# Side-chain replacements in a minibinder against clostridial Gp6

The starting design is a 65-residue helical minibinder that lays its second and third helices against a largely helical surface of the Gp6 protein from Clostridia.

Target sequence: MLKELKDKLKVTWNDEDGDLQRSLESGKEYLDGIAGTSLNFETSSFNKELLFEYCRYSYNNAIEYFEENFQRQLIQLQIQNVNLKEEYGENLC

Starting binder sequence: SMEKEIEKIVEKANRVAKEKKSLQAYRKVLVTEGLRLLIRVLPNASKEEIRARLQPMLDEILDSQ

Here is the predicted structure of the unmutated complex.
């Protein structure tokens, strides 16, 4: 995953690998929280690309704009992961 | 009417988002209330049909805000 992120950011040096790896971890925690469940970032291209955009915003010191700019994608993430049976009339608060 | 129901959902989402100062709270209200509305008006729809209709409904709300 780190290699793929570096390719997307066009980062060819290794000096920032620690920071990029921490950004991946932070992004996964954030997106899991939005979805309300643990996500698979290797098998879902939608989840992976959203994670990489989070990391790109972090890398460019723009993370405070990420949530607003990706509002629709975050809603899509929530819709894809909502448990319809639990929302449809069972106890879920 | 559907339009009135959507307006109620938007009003609730805006109120909750202001109270909590949170876009996540805004989205959660939209998804939850939108889901409940669609289940009520489409009782025979599959899970996939409900999701397919919910996404464009919420996208339109976001575009109008």
């Amino acid at each position: 995953m780190l290699k793929e992120l570096k390719d997307k950011l066009k980062v060819t040096w290794n000096d920032e690998d620690g920071d990029l790896q921490r950004s991946l971890e932070s992004g996964k925690e954030y997106l899991d929280g939005i979805a309300g469940t643990s996500l698979n970032f290797e098998t879902s291209s939608f989840n992976k690309e959203l994670l990489f955009e989070y990391c790109r915003y972090s890398y460019n010191n723009a993370i405070e704009y990420f949530e607003e700019n990706f509002q629709r994608q975050l809603i899509q993430l929530q819709i894809q992961n909502v448990n319809l049976k639990e929302e449809y009339g069972e106890n879920l608060c | 009417s559907m339009e009135k129901e959507i307006e109620k959902i938007v009003e609730k989402a805006n109120r909750v988002a202001k109270e909590k100062k949170s876009l996540q709270a805004y989205r959660k209200v939209l998804v939850t209330e939108g889901l409940r509305l669609l289940i009520r008006v489409l009782p025979n729809a599959s899970k996939e049909e409900i999701r397919a209709r919910l996404q464009p409904m919420l996208d339109e709300i976001l575009d109008s805000q």

On binder helix 2, Leu23 and Arg27 meet target Glu67, while Val31, Leu35 and Ile39 follow the target surface from Ile79 to Tyr88. On helix 3, Arg51, Leu54 and Gln55 gather around target Ile79, Leu58 covers target Ile75, and Leu62 and Asp63 engage target Arg72. All structures and effects described here are computed predictions, plausible but untested by experiment. Each variant is made from, and compared with, the best design so far, termed the current lead.

## 1. R27M

R27M is predicted to be binding-neutral, and the starting design remains the current lead. Binder Arg27 forms a salt bridge with target Glu67 and hydrogen bonds with target Gln71 and Gln78. Methionine gives these up but still lies against target Gln71, Leu74 and Ile75. This packing, with a new hydrogen bond from binder Gln24 to target Glu67, may offset the loss.

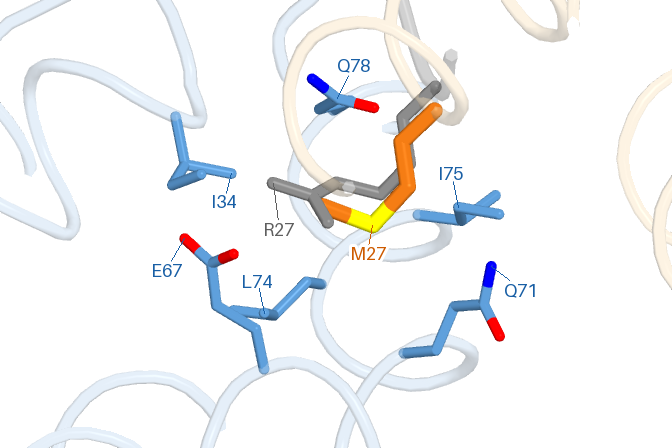
R27M, with the old side chain in gray, the new one in orange, and target residues including Glu67, Gln71, Leu74 and Ile75 in blue. The close-ups each come from a single predicted structure, whose polar contacts are dashed; the text goes by what most predictions agree on, which may be fewer bonds.

## 2. L62A

The expected effect of L62A on affinity is strongly detrimental. Binder Leu62, near the end of helix 3, rests against target Arg72. With alanine, the binder cannot be placed reliably on the target, suggesting that a methyl group is too small to support this end of the interface.

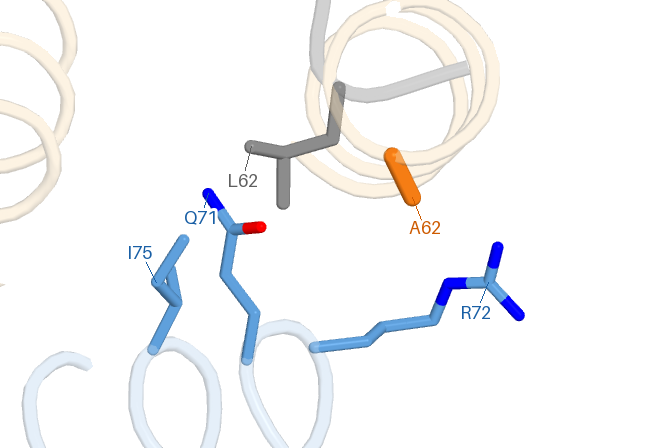
L62A beside target Gln71, Arg72 and Ile75.

## 3. Y26S

In this model, Y26S appears to leave the binder worse at binding the target. Tyr26 on binder helix 2 only grazes target Gln71, yet the serine variant has no dependable bound arrangement. So slight a contact hardly explains the result; the ring may instead support the binder's own fold.

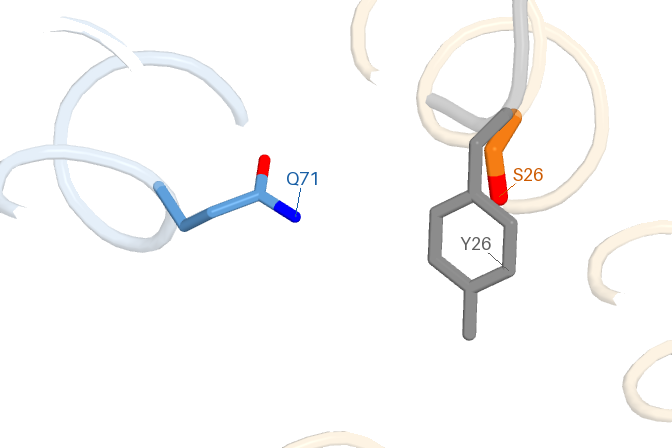
Y26S beside target Gln71.

## 4. L30S

The computed effect of L30S on binding is severely detrimental. Binder Leu30, in helix 2, makes only marginal contact with target Ile75, but serine leaves the docking uncertain. A small polar group plausibly weakens the hydrophobic packing that holds the binding helices in position.

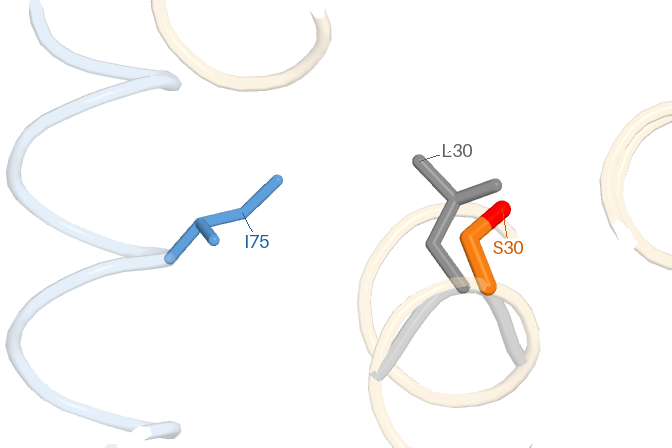
L30S superposed on the earlier design's pose, near target Ile75.

## 5. R27P

R27P is a large predicted loss for binding. The replacement removes the arginine that spans target Glu67 to Gln78, and no well-defined complex emerges. Since methionine is tolerated here, the likely cause is proline itself, which lacks a backbone amide hydrogen and can distort binder helix 2.

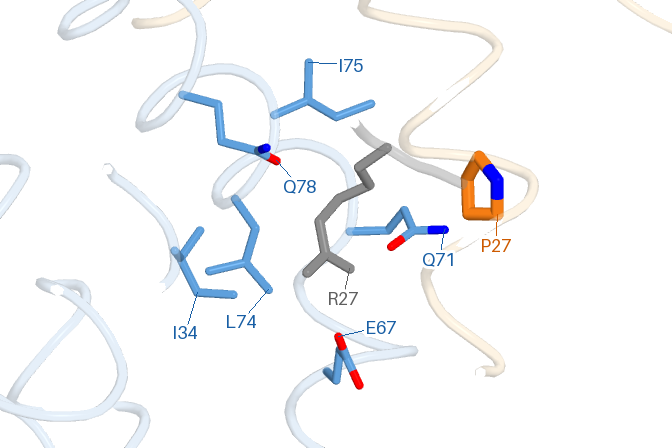
R27P overlaid on the earlier design's pose, with target Glu67, Gln71, Leu74, Ile75 and Gln78.

## 6. L62F

For L62F, the modelled effect on affinity is strongly detrimental. Leucine fits against target Arg72, whereas phenylalanine leaves the binder without a convincing placement. Together with the alanine result, this suggests that binder position 62 depends on size and shape as well as hydrophobicity.

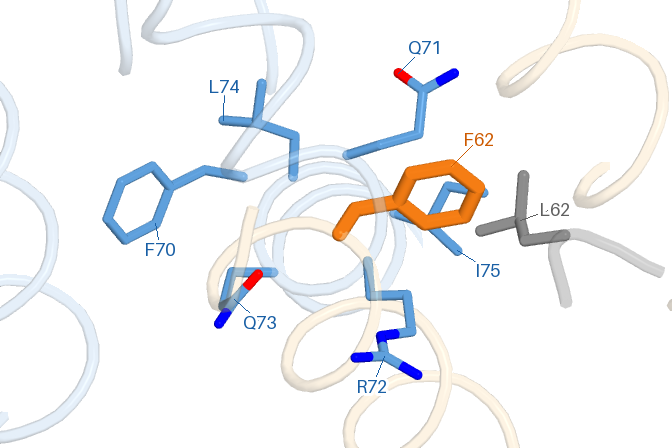
L62F superposed on the earlier design's pose, beside target residues Phe70 to Ile75.

## 7. K47E

In the model, K47E appears to make the binder better at binding the target, and the variant becomes the current lead. Both lysine and glutamate at this helix 3 position lie against target Leu84. Elsewhere, a backbone hydrogen bond appears between binder Thr32 and target Tyr88, and binder Arg51 gains contact with target Val82. A negative charge may suit the neighborhood of target Lys85, although no salt bridge to it is seen.

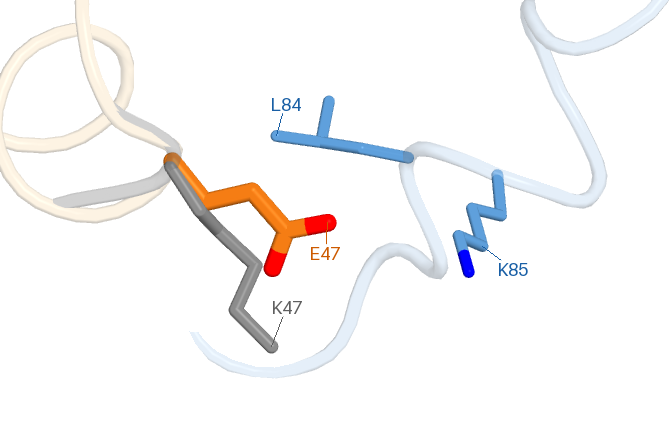
K47E beside target Leu84 and Lys85.

## 8. L23T

The predicted effect of L23T on binding is unfavorable. Binder Leu23, on helix 2, leans on target Glu67 and Glu68, and threonine exchanges this packing for a hydrogen bond to Glu67. Binder Arg27 also loses its packing with target Glu67 and its hydrogen bond to target Gln71, and the backbone hydrogen bond between binder Gln24 and target Glu67 disappears. The new polar contact apparently does not compensate.

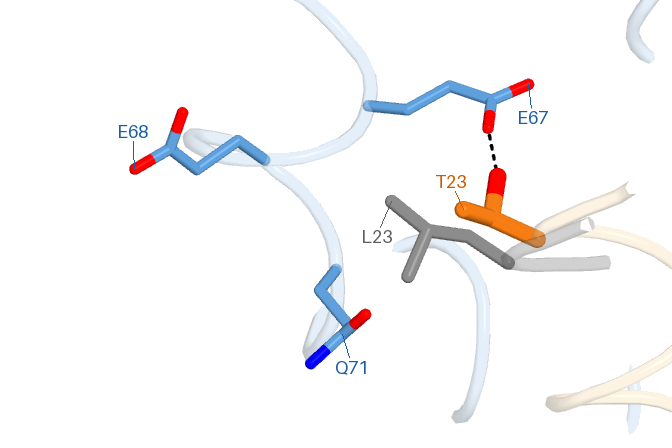
L23T with target Glu67, Glu68 and Gln71.

## 9. R27M with Glu47 present

R27M is a predicted gain for binding in this background, and it joins K47E in the current lead. Methionine again drops arginine's polar interactions while staying against target Gln71, Leu74 and Ile75. Binder Leu23 now reaches target Gln71, and binder Gln24 trades its backbone hydrogen bond with target Glu67 for a side-chain one. The same replacement is neutral in the starting design, so its value seems to depend on the surrounding sequence.

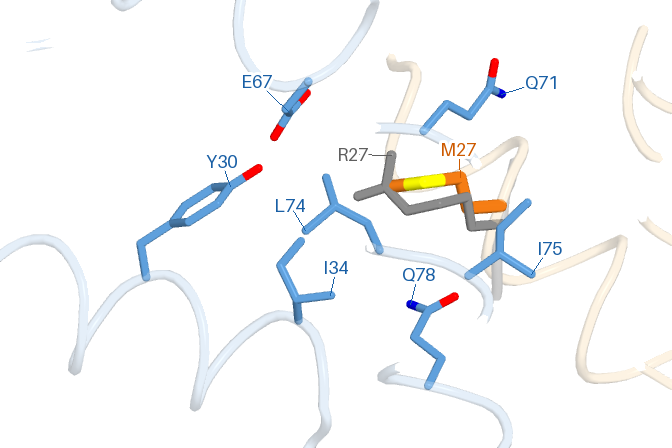
R27M with target residues including Glu67, Gln71, Leu74, Ile75 and Gln78.

## 10. L54A

The expected effect of L54A on affinity is beneficial, and the replacement is carried forward with K47E and R27M. Alanine on binder helix 3 still touches target Ile79, as leucine does. Binder Val31 gains contact with target Ile75, and binder Leu23 with target Glu68. Removing bulk may let the helices settle more closely onto the target.

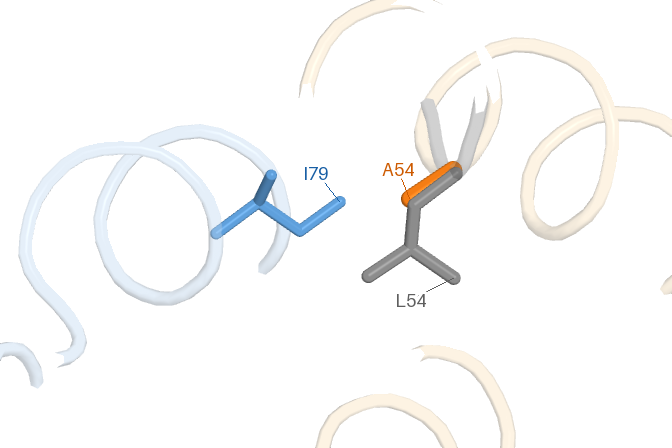
L54A beside target Ile79.

## 11. I39K

As modelled, I39K leaves the binder less able to bind the target. Ile39 on binder helix 2 nestles against target Tyr88 and Leu92, whereas lysine merely brushes Tyr88. A flexible, charged side chain is probably a poor substitute for a branched hydrocarbon on this nonpolar patch.

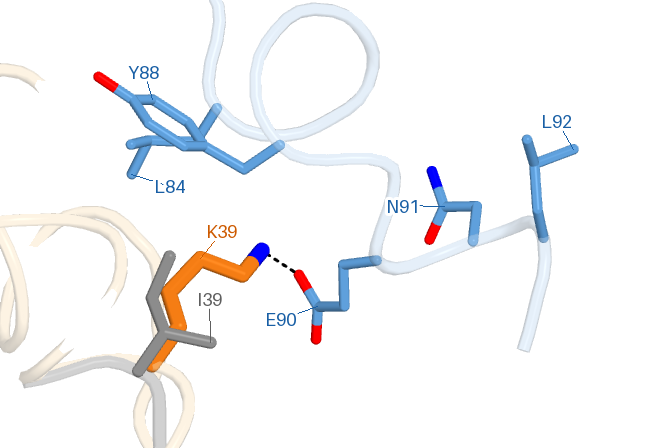
I39K with target residues including Tyr88 and Leu92.

## 12. N44L

The effect of N44L on binding is predicted to be detrimental. Binder position 44 lies in a loop, where either side chain only skims target Cys93. Binder Gln55 loses contact with target Ile79, but the local contacts do not explain why. Asparagine may better suit the shape of the loop.

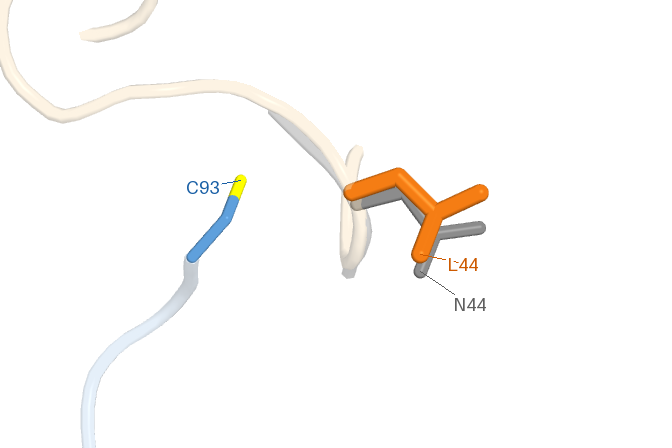
N44L near target Cys93.

## 13. L30V

L30V is a computed loss for binding. Leucine's light contact with target Ile75 does not persist with valine, and binder Val31 and Gln55 both lose their packing against target Ile79. As with serine at this position, the shorter side chain may give too little support to the residues that form the interface.

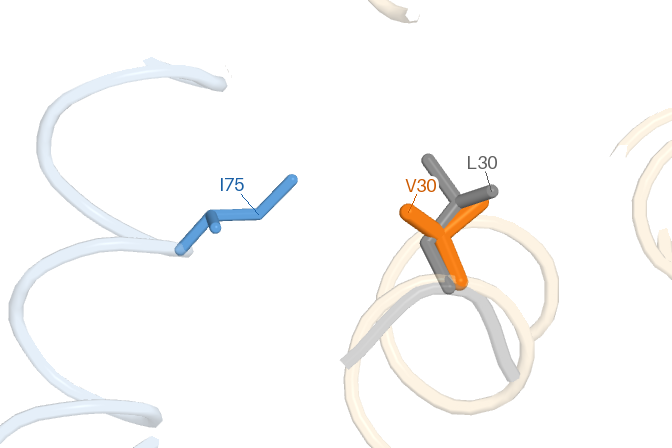
L30V near target Ile75.

## 14. R51E

For R51E, the expected effect on affinity is highly detrimental. Arg51 on binder helix 3 hydrogen-bonds to the target backbone at Ile79 and Val82 and lies along target Ile79 and Leu84. The glutamate variant yields no trustworthy complex. Glutamate is shorter and cannot donate hydrogen bonds to backbone carbonyls, which probably accounts for the difference.

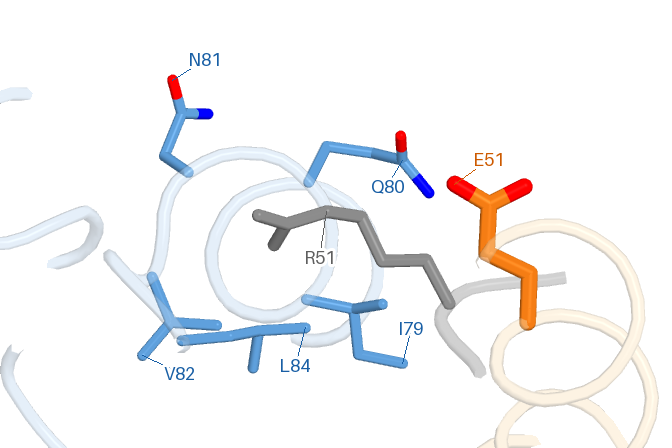
R51E overlaid on the earlier design's pose, with target residues including Ile79, Val82 and Leu84.

## 15. M27E

In this model, M27E appears to weaken binding to the target. Glutamate keeps methionine's contacts with target Gln71 and Ile75 but loses target Leu74. Its carboxylate is probably ill suited to a partly hydrophobic site close to the target's acidic Glu67.

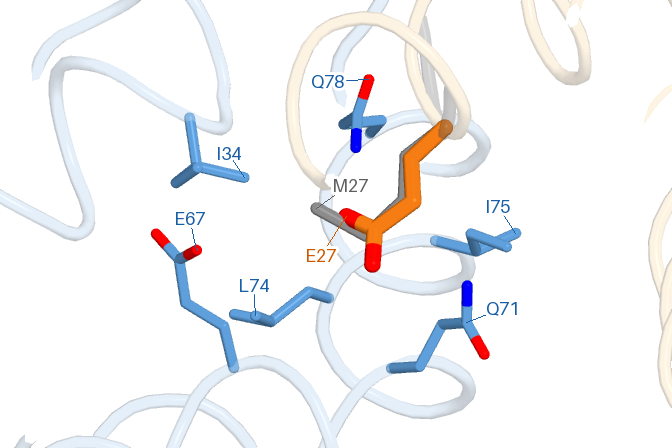
M27E with target residues including Glu67, Gln71, Leu74 and Ile75.

## 16. R36V

The modelled effect of R36V on binding is unfavorable. Arg36 on binder helix 2 rests on target Tyr88, whereas valine makes only a glancing contact with target Asn91. The backbone hydrogen bond between binder Thr32 and target Tyr88 is lost, as is the contact of binder Gln55 with target Ile79. The long arginine side chain may help hold the tyrosine ring in place.

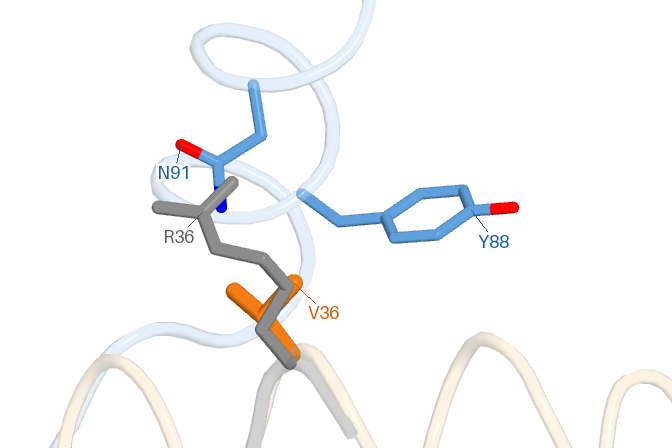
R36V beside target Tyr88 and Asn91.

## 17. L35Y

L35Y is predicted to be a major loss for binding. Leu35 on binder helix 2 sits against target Leu84 and Tyr88. Tyrosine instead contacts target Val82 and Leu84 and hydrogen-bonds to the backbone of target Ile79. However, binder Val31 and Ala54 no longer pack against that isoleucine, and binder Thr32 loses its bond with target Tyr88. The larger ring likely crowds these neighbors away from the target.

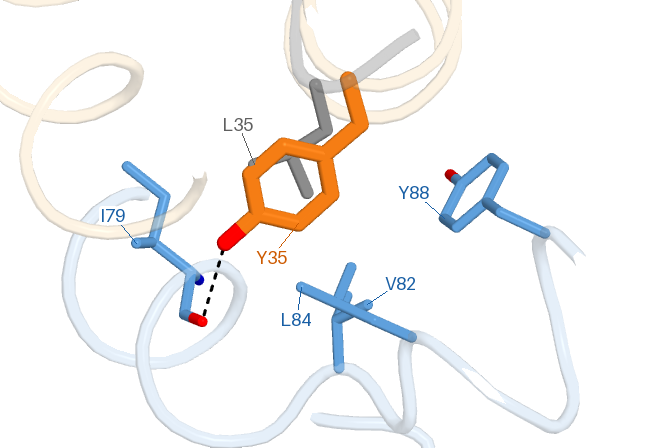
L35Y among target Ile79, Val82, Leu84 and Tyr88.

## 18. V31H

The computed effect of V31H on affinity is strongly detrimental. Val31 on binder helix 2 fits against target Ile75, Gln78 and Ile79. Histidine retains only Gln78, to which it hydrogen-bonds, and binder Gln55 loses contact with target Ile79. The larger, polar ring seems to sacrifice central hydrophobic packing for a less useful interaction.

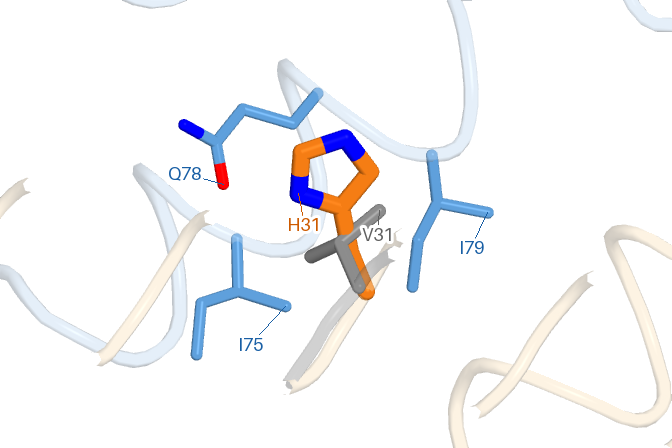
V31H with target Ile75, Gln78 and Ile79.

## Final design and target preferences

The best design overall is variant 10, which carries R27M, K47E and L54A. It is predicted to bind far better than the starting design, and its interface is modelled with confidence.

Final binder sequence: SMEKEIEKIVEKANRVAKEKKSLQAYMKVLVTEGLRLLIRVLPNASEEEIRARAQPMLDEILDSQ

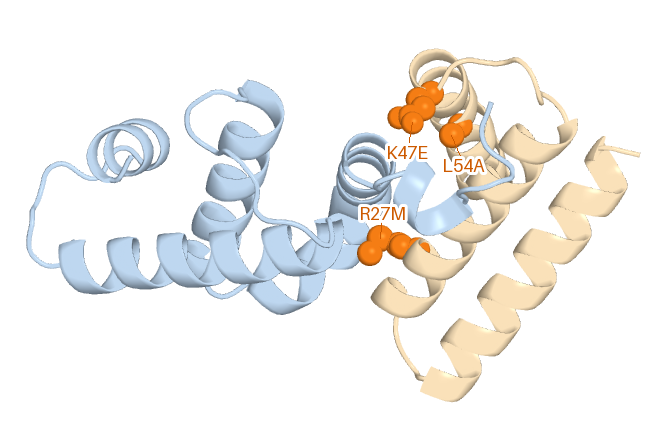
The final complex, with the target in pale blue, the binder in pale orange, and the side chains introduced by R27M, K47E and L54A as orange spheres.

The predictions favor a closely fitted, largely nonpolar surface over target Leu74, Ile75, Ile79 and Leu84. The binder supplies it with a flexible methionine at 27, a compact valine at 31, a small alanine at 54, and leucines at 35 and 58, although 58 is not varied here. At one end, binder Ile39 and the long Arg36 side chain cover target Tyr88. At the other, leucine is preferred at binder positions 23 and 62. Binder Tyr26 and Leu30 appear to need their bulk despite little direct contact.

Charge is favored at particular sites. Binder Arg51 provides hydrogen bonds to the target backbone, and glutamate is preferred to lysine at binder position 47. Binder Asp59 and Asp63 form salt bridges with target Arg72, though no variant tests their contribution.

The predictions disfavor proline or glutamate at binder position 27, bulky rings at 31, 35 and 62, lysine at 39, leucine at loop position 44, charge reversal at 51, and smaller side chains at 23, 26, 30, 36 and 62. Above all, they favor preserving the packing around target Ile75 and Ile79 over gaining a hydrogen bond at its expense.